Target, a RelE/ParE family toxin of a type II toxin-antitoxin system from Planctomycetia (possibly a single domain): MFEYEWLEPILDKLTRIYVSLDVPSRDRMAGAVEGFNARLASEPLDVGESRVGGYRVAFVSVLMITFHVNLTTRRVRVTDVIRFGR

Starting binder, a 124-residue nanobody: QVQLVESGGGLVQAGGSLTLSCVASGRSVSKYTIGWFRQAPGKEREFVAAIQRLFGSTNYADSVKGRFTISRDDAKNTVYLQMNSLKPEETAVYYCAADSRSRSGPRPEYFDYWGQGTQVTVSS

Co-folded model of the target and the binder:
Amino acid sequence: MFEYEWLEPILDKLTRIYVSLDVPSRDRMAGAVEGFNARLASEPLDVGESRVGGYRVAFVSVLMITFHVNLTTRRVRVTDVIRFGR
Amino acid sequence: QVQLVESGGGLVQAGGSLTLSCVASGRSVSKYTIGWFRQAPGKEREFVAAIQRLFGSTNYADSVKGRFTISRDDAKNTVYLQMNSLKPEETAVYYCAADSRSRSGPRPEYFDYWGQGTQVTVSS
């Protein structure tokens, strides 16, 4: 199992995107992000596409999420989120 | 910097109920994952329940699932722990704590801000 974390500035960015959406879109994004977190905890190397330095990028709902997987410590750190849809 | 103050502890008979409050000041509770931990004499501090900063998801220790409920009231800047069907082995000092991140697997080491605790005593 992996332990994941979302850094505080990234949570702030996610909150700003979340509140910009209408209610049905908020609910869909919340569900998608919860599913993404579950996958990071179990199989993070199967999530998204690899980048250099242990970083990966996934598209989740209207979000592009960047995260780092440390195989030695079995930790996943979400390092960026941006809105790429609408 | 957030300040946390617990209240609502006391003496209760086994099978009884208590509600603990964790009142925050300085910053909004919505910017934190808030956890409840407890420590009995001579034992390590153990996880009880948490409410995540992300979307208000809740987590519970297996020993309290179905009996305890954590909730958050942003207007009062307060997190609550409703404890039902209390057992004598749940006698402990209960602490609330805050972590500005959202993480899986809440442990005491992840929390930077702590209250002073409130005593809960469950008599048989």

Residues are numbered sequentially along each chain, not by an antibody scheme. Nothing here has been measured: all structures and effects on binding are model predictions.

The site spans an acidic strand near the target's N-terminus, the following loop and an adjoining helical surface. The binder's CDR3 runs along the strand and loop, with S104 and S102 making backbone hydrogen bonds to target Y4 and W6. Binder R103 pairs with target E5, R107 and Y110 meet target E3, and R27 and S100 meet target E8. In CDR2, R53 pairs with target D12, S57 hydrogen bonds to target E34, and L54 and F55 cover hydrophobic side chains, including target L11, L14, Y18 and V33. Each design is made from, and compared with, the best so far, called the incumbent.

S104D yields a binder predicted to grip the target far less firmly than the incumbent. The serine rests against target Y4 and hydrogen bonds to its backbone, whereas the aspartate variant has no reliable placement. A negative charge is probably unwelcome beside this acidic strand, and the larger side chain may crowd the backbone pairing.

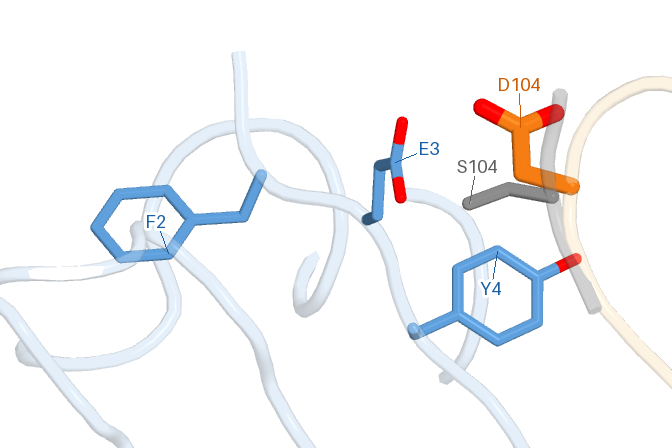
S104D near target F2, E3 and Y4, with the old side chain in gray, the new one in orange and target residues in blue. In every panel, a dashed line is a polar contact in that particular model; only those that persist from model to model count as bonds in the text.

If we introduce R103A, the model predicts much looser binding. The arginine lies against target E5 and forms a salt bridge with it. Alanine offers neither the reach nor the charge, which may explain why no dependable complex emerges.

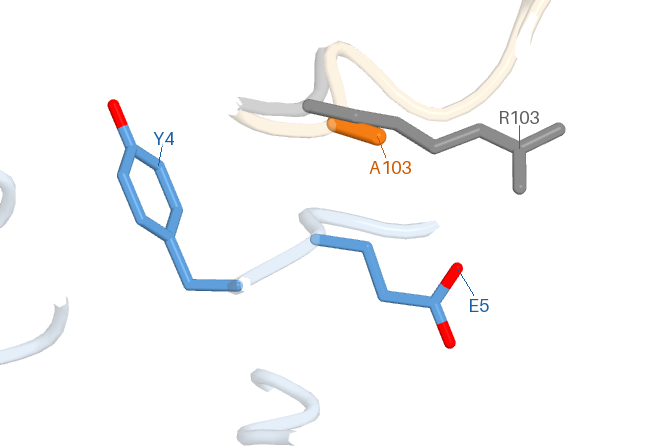
R103A beside target Y4 and E5.

Y110E leaves the nanobody a weaker binder in the prediction. A hydrogen bond to target E3 gives way to a salt bridge with target R75, while binder R103 comes close to the like charge of R75. Repulsion there, or between the new glutamate and target E3, may outweigh the added ion pair.

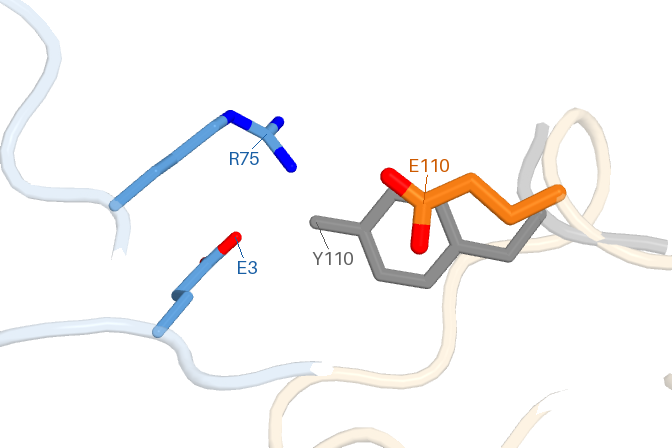
Y110E with target E3 and R75.

In this binder, S102Y+P106F does not appreciably alter predicted binding. Y102 keeps the backbone bond to target W6 and the contact with L11, and adds packing on W6 and a hydrogen bond to target N37. Binder L54 loses W6, however, and position 106 has no lasting target contact with either residue. Neither substitution is kept.

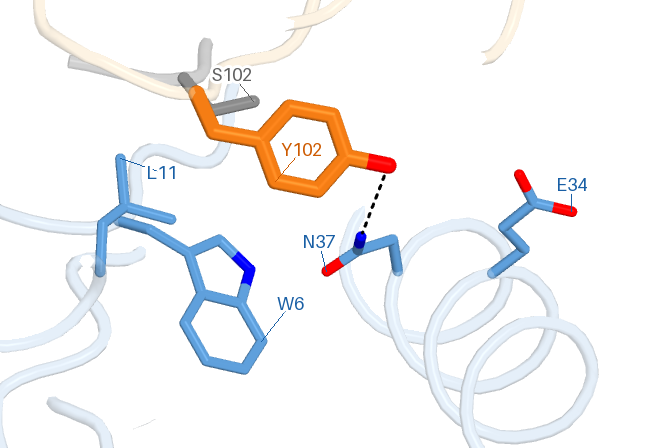
S102Y with target W6, L11, E34 and N37.

S57T yields a binder expected to grip about as firmly as the incumbent. Threonine retains a hydroxyl and the hydrogen bond to target E34, and its extra methyl group brings no evident benefit.

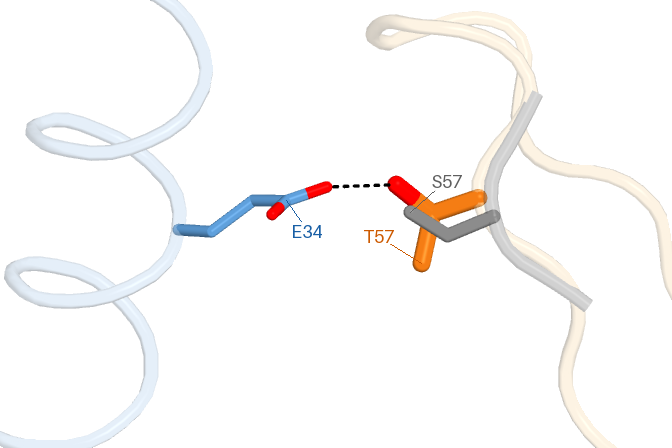
S57T beside target E34.

With S57T+S102Q, we see essentially steady binding in the model. T57 again bonds to target E34, and Q102 preserves the serine's contacts while adding packing on target W6. Binder L54 again loses W6, so one contact may simply replace another. The starting design remains the incumbent.

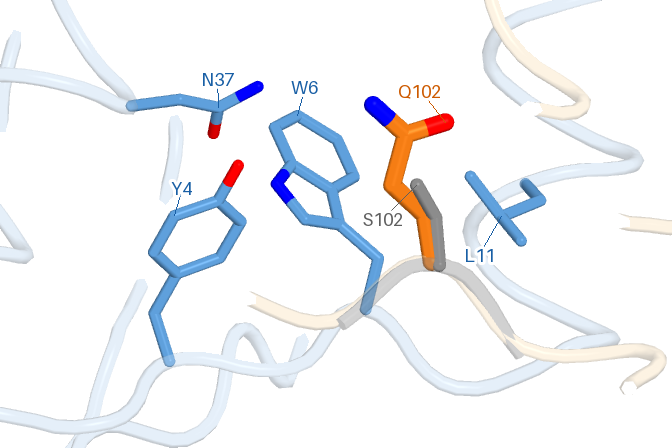
S102Q with target Y4, W6, L11 and N37.

L54G leaves a far weaker binder by computation. The leucine nestles against target W6, L11 and L14, and without it the binder cannot be placed with confidence. Glycine presumably leaves this hydrophobic patch uncovered and may also make CDR2 more flexible.

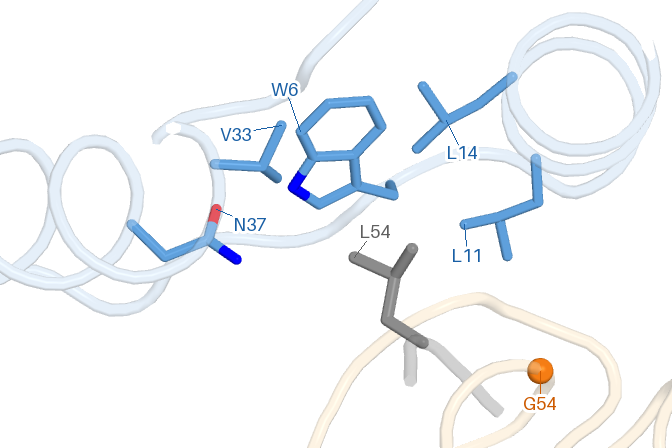
L54G, overlaid on the earlier design's pose, with target W6, L11, L14, V33 and N37.

Q52M+S102Y reduces predicted binding. Position 52 makes no persistent target contact before or after. Y102 keeps its backbone bond and lies against target Y4, W6 and L11, while binder L54 shifts from W6 and L11 toward target T15. That shift may be costly, but neither substitution is tested alone.

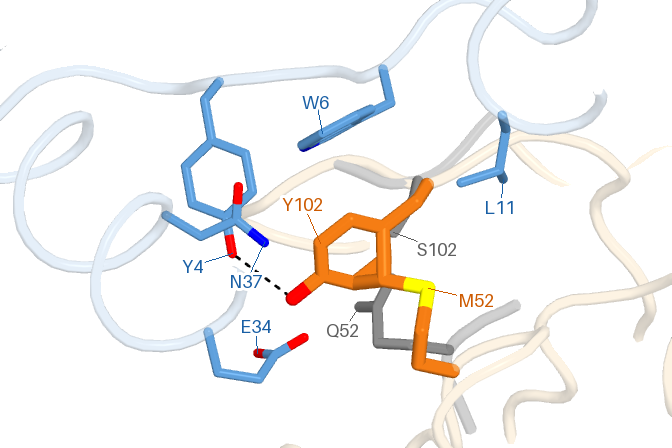
Q52M+S102Y with target Y4, W6, L11, E34 and N37.

Y110R gives a binder whose modelled grip is about as firm as the incumbent's. The hydrogen bond to target E3 becomes a salt bridge, but the arginine also approaches target R75. Attraction and repulsion plausibly cancel.

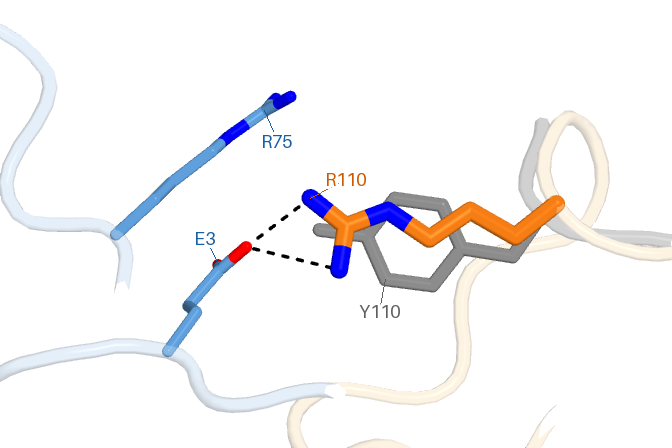
Y110R with target E3 and R75.

If we introduce R53E+S104Y, much looser binding is predicted, and no credible pose remains. R53 ordinarily contacts target L11 and pairs with D12, which glutamate would be expected to repel. Tyrosine adds bulk where S104 meets the backbone of target Y4. This design cannot separate the two effects.

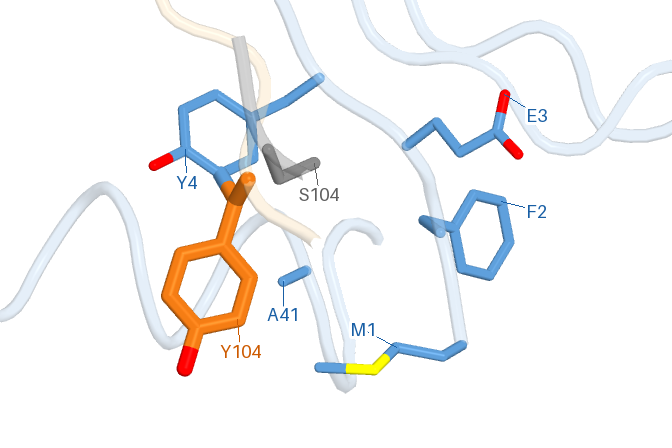
S104Y with target M1, F2, E3, Y4 and A41.

R103Y makes the nanobody a much weaker binder in the model, with an uncertain placement. Tyrosine is large enough to offer packing but cannot form the salt bridge to target E5. Together with the alanine result, this suggests that bulk does not substitute for charge.

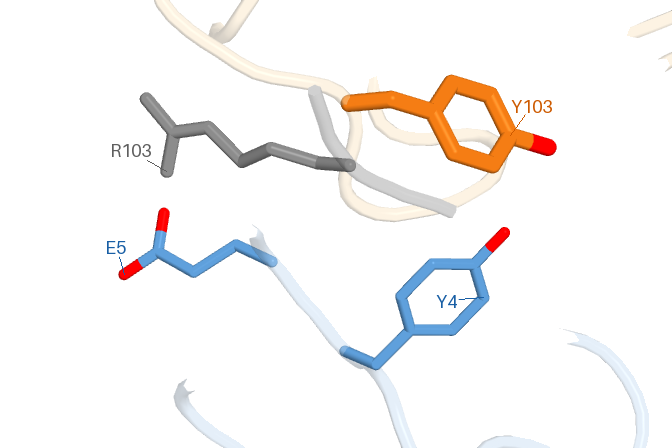
R103Y beside target Y4 and E5.

S104Y alone sharply reduces computed binding and leaves the pose unresolved, so the earlier pair does not establish a cost for R53E. Both an acidic and an aromatic replacement now fare badly, suggesting that the close approach to target Y4 depends on serine's small size and hydroxyl.

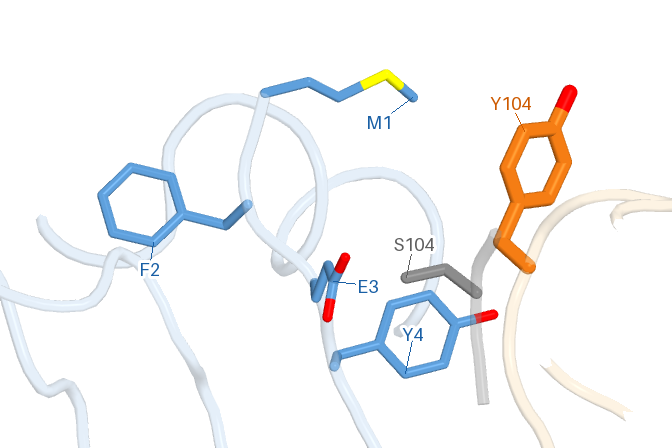
S104Y with target M1, F2, E3 and Y4.

R103I yields a binder predicted to hold the target far less firmly. The salt bridge to target E5 is again removed, and again no trustworthy pose is found. A branched hydrophobic side chain appears no better suited to this acidic partner than alanine or tyrosine.

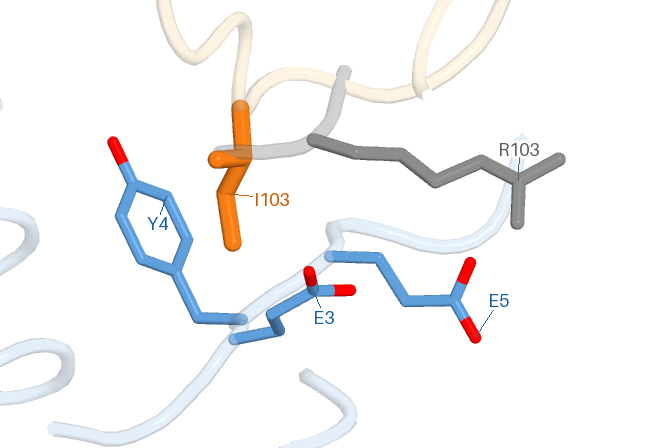
R103I with target E3, Y4 and E5.

On introducing Y110Q, we see little change in predicted binding, although glutamine only grazes target E3. The tyrosine's hydrogen bond thus seems dispensable, and the penalty for Y110E more likely reflects its negative charge. The incumbent is still the starting design.

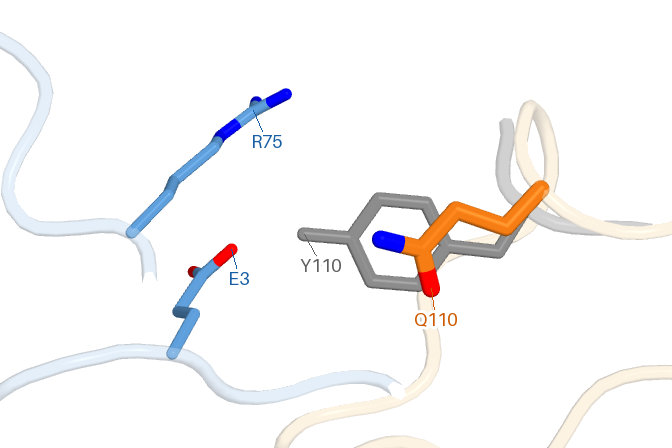
Y110Q with target E3 and R75.

S102V+G105R leaves the nanobody a stronger binder in the prediction and becomes the incumbent. V102 keeps the backbone bond to target W6 and packs against W6 and L11, while R105 reaches target E3, which the glycine did not engage. Binder R53 gains a salt bridge to target E8, R107 no longer lies close to target R75, and L54 loses W6. Hydrophobic packing and added positive charge both suit the site, but their contributions are not separated.

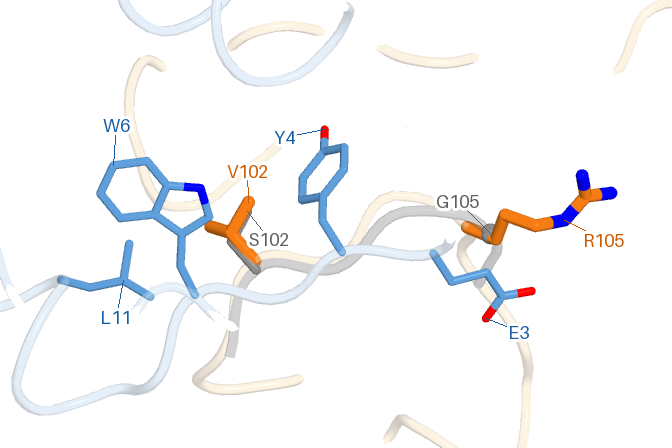
S102V+G105R with target E3, Y4, W6 and L11.

In this new incumbent, R53H+R103I reduces predicted binding. H53 still contacts target L11 but loses the salt bridges to E8 and D12, and I103 gives up target E5 and merely brushes Y4. Binder L54 slides from target L11 toward T15 and Y18. The lost ion pairs are the likely cause, although a pose survives here, unlike with R103I in the starting design.

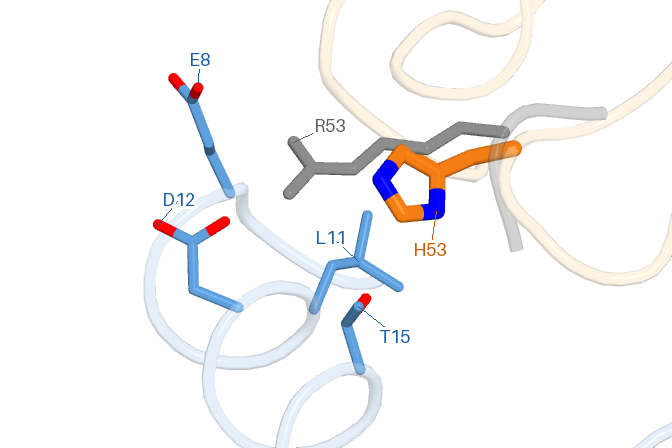
R53H with target E8, L11, D12 and T15.

R101L yields a binder with a weaker computed grip. In the incumbent, R101 forms a salt bridge with target E5 and lies against L7. Leucine keeps L7 and packs against target E8, but offers these acidic surroundings no polar interaction in place of the one it removes.

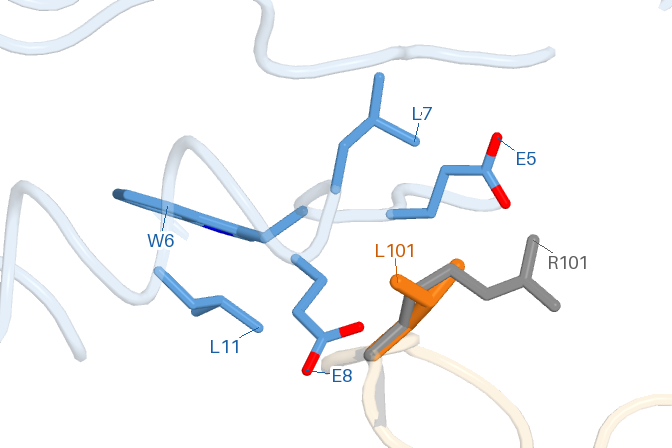
R101L with target E5, W6, L7, E8 and L11.

If we introduce P106F, the model predicts tighter binding, and the substitution is carried forward. Neither residue makes a sustained target contact, but binder R105 gains a salt bridge to target E3, while F55 loses contact with target M29. Replacing proline may let CDR3 position R105 better. That would fit the absence of a gain in S102Y+P106F, which lacks R105, but direct contacts do not explain the result.

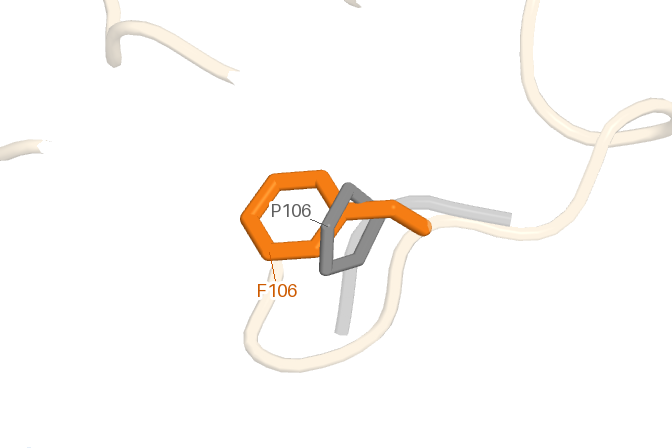
P106F, with no target residue near enough to be drawn.

R101N leaves the nanobody a stronger predicted binder and is also kept. Like leucine, asparagine retains target L7 and gives up the E5 salt bridge, but its amide can hydrogen bond, and N101 bonds to the backbone of target E8. Elsewhere, binder S100 loses its hydrogen bond to E8, L54 trades target L11 for Y18, and R107 again nears target R75. The new backbone contact may explain the contrast with leucine, though that design also lacks P106F.

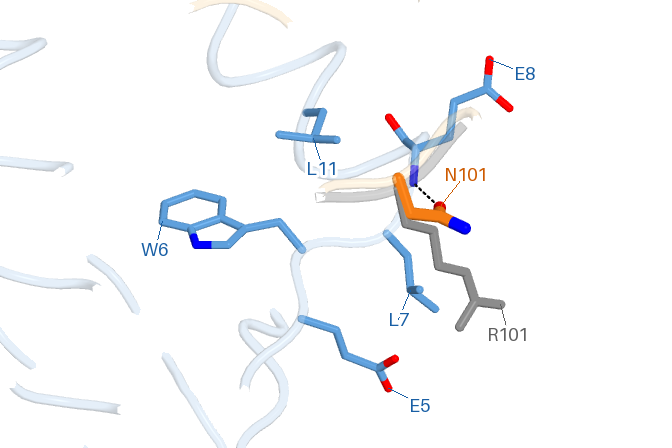
R101N with target E5, W6, L7, E8 and L11.

The best design overall is R101N+S102V+G105R+P106F. It has a confidently modelled interface and is predicted to bind far better than the starting design.

Final sequence: QVQLVESGGGLVQAGGSLTLSCVASGRSVSKYTIGWFRQAPGKEREFVAAIQRLFGSTNYADSVKGRFTISRDDAKNTVYLQMNSLKPEETAVYYCAADSNVRSRFRPEYFDYWGQGTQVTVSS

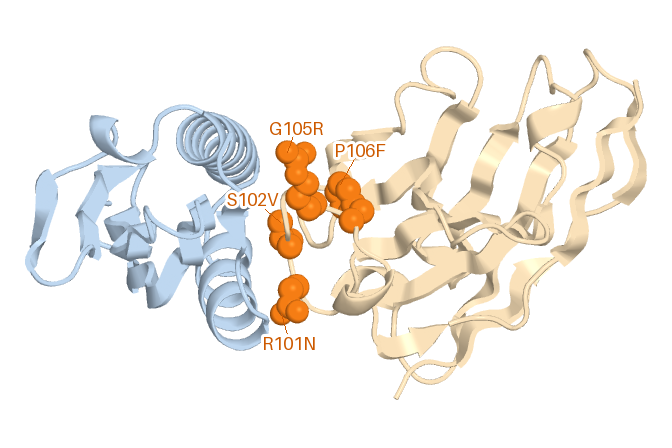
The whole final complex, with the target in pale blue, the binder in pale orange and side chains that differ from the start as orange spheres.

The predictions favor a CDR3 that pairs its backbone with target Y4 and W6, with a small serine at binder position 104 and arginine at 103 facing target E5. They also favor asparagine at 101 for the backbone of target E8, and valine at 102 together with arginine at 105, the latter joining R107 at target E3. Phenylalanine at 106 helps in that context, apparently indirectly. On the helical surface, the favored CDR2 keeps hydrophobic bulk at 54 against target L14, T15 and Y18. It also retains F55, never varied, against target Y18, A30 and V33, and R53, varied only in pairs, at target E8 and D12.

Binder position 57 tolerates threonine, and 110 tolerates glutamine or arginine. The predictions argue against acidic residues at 104 or 110, an aromatic ring at 104, uncharged replacements at 103, glycine at 54 and leucine at 101.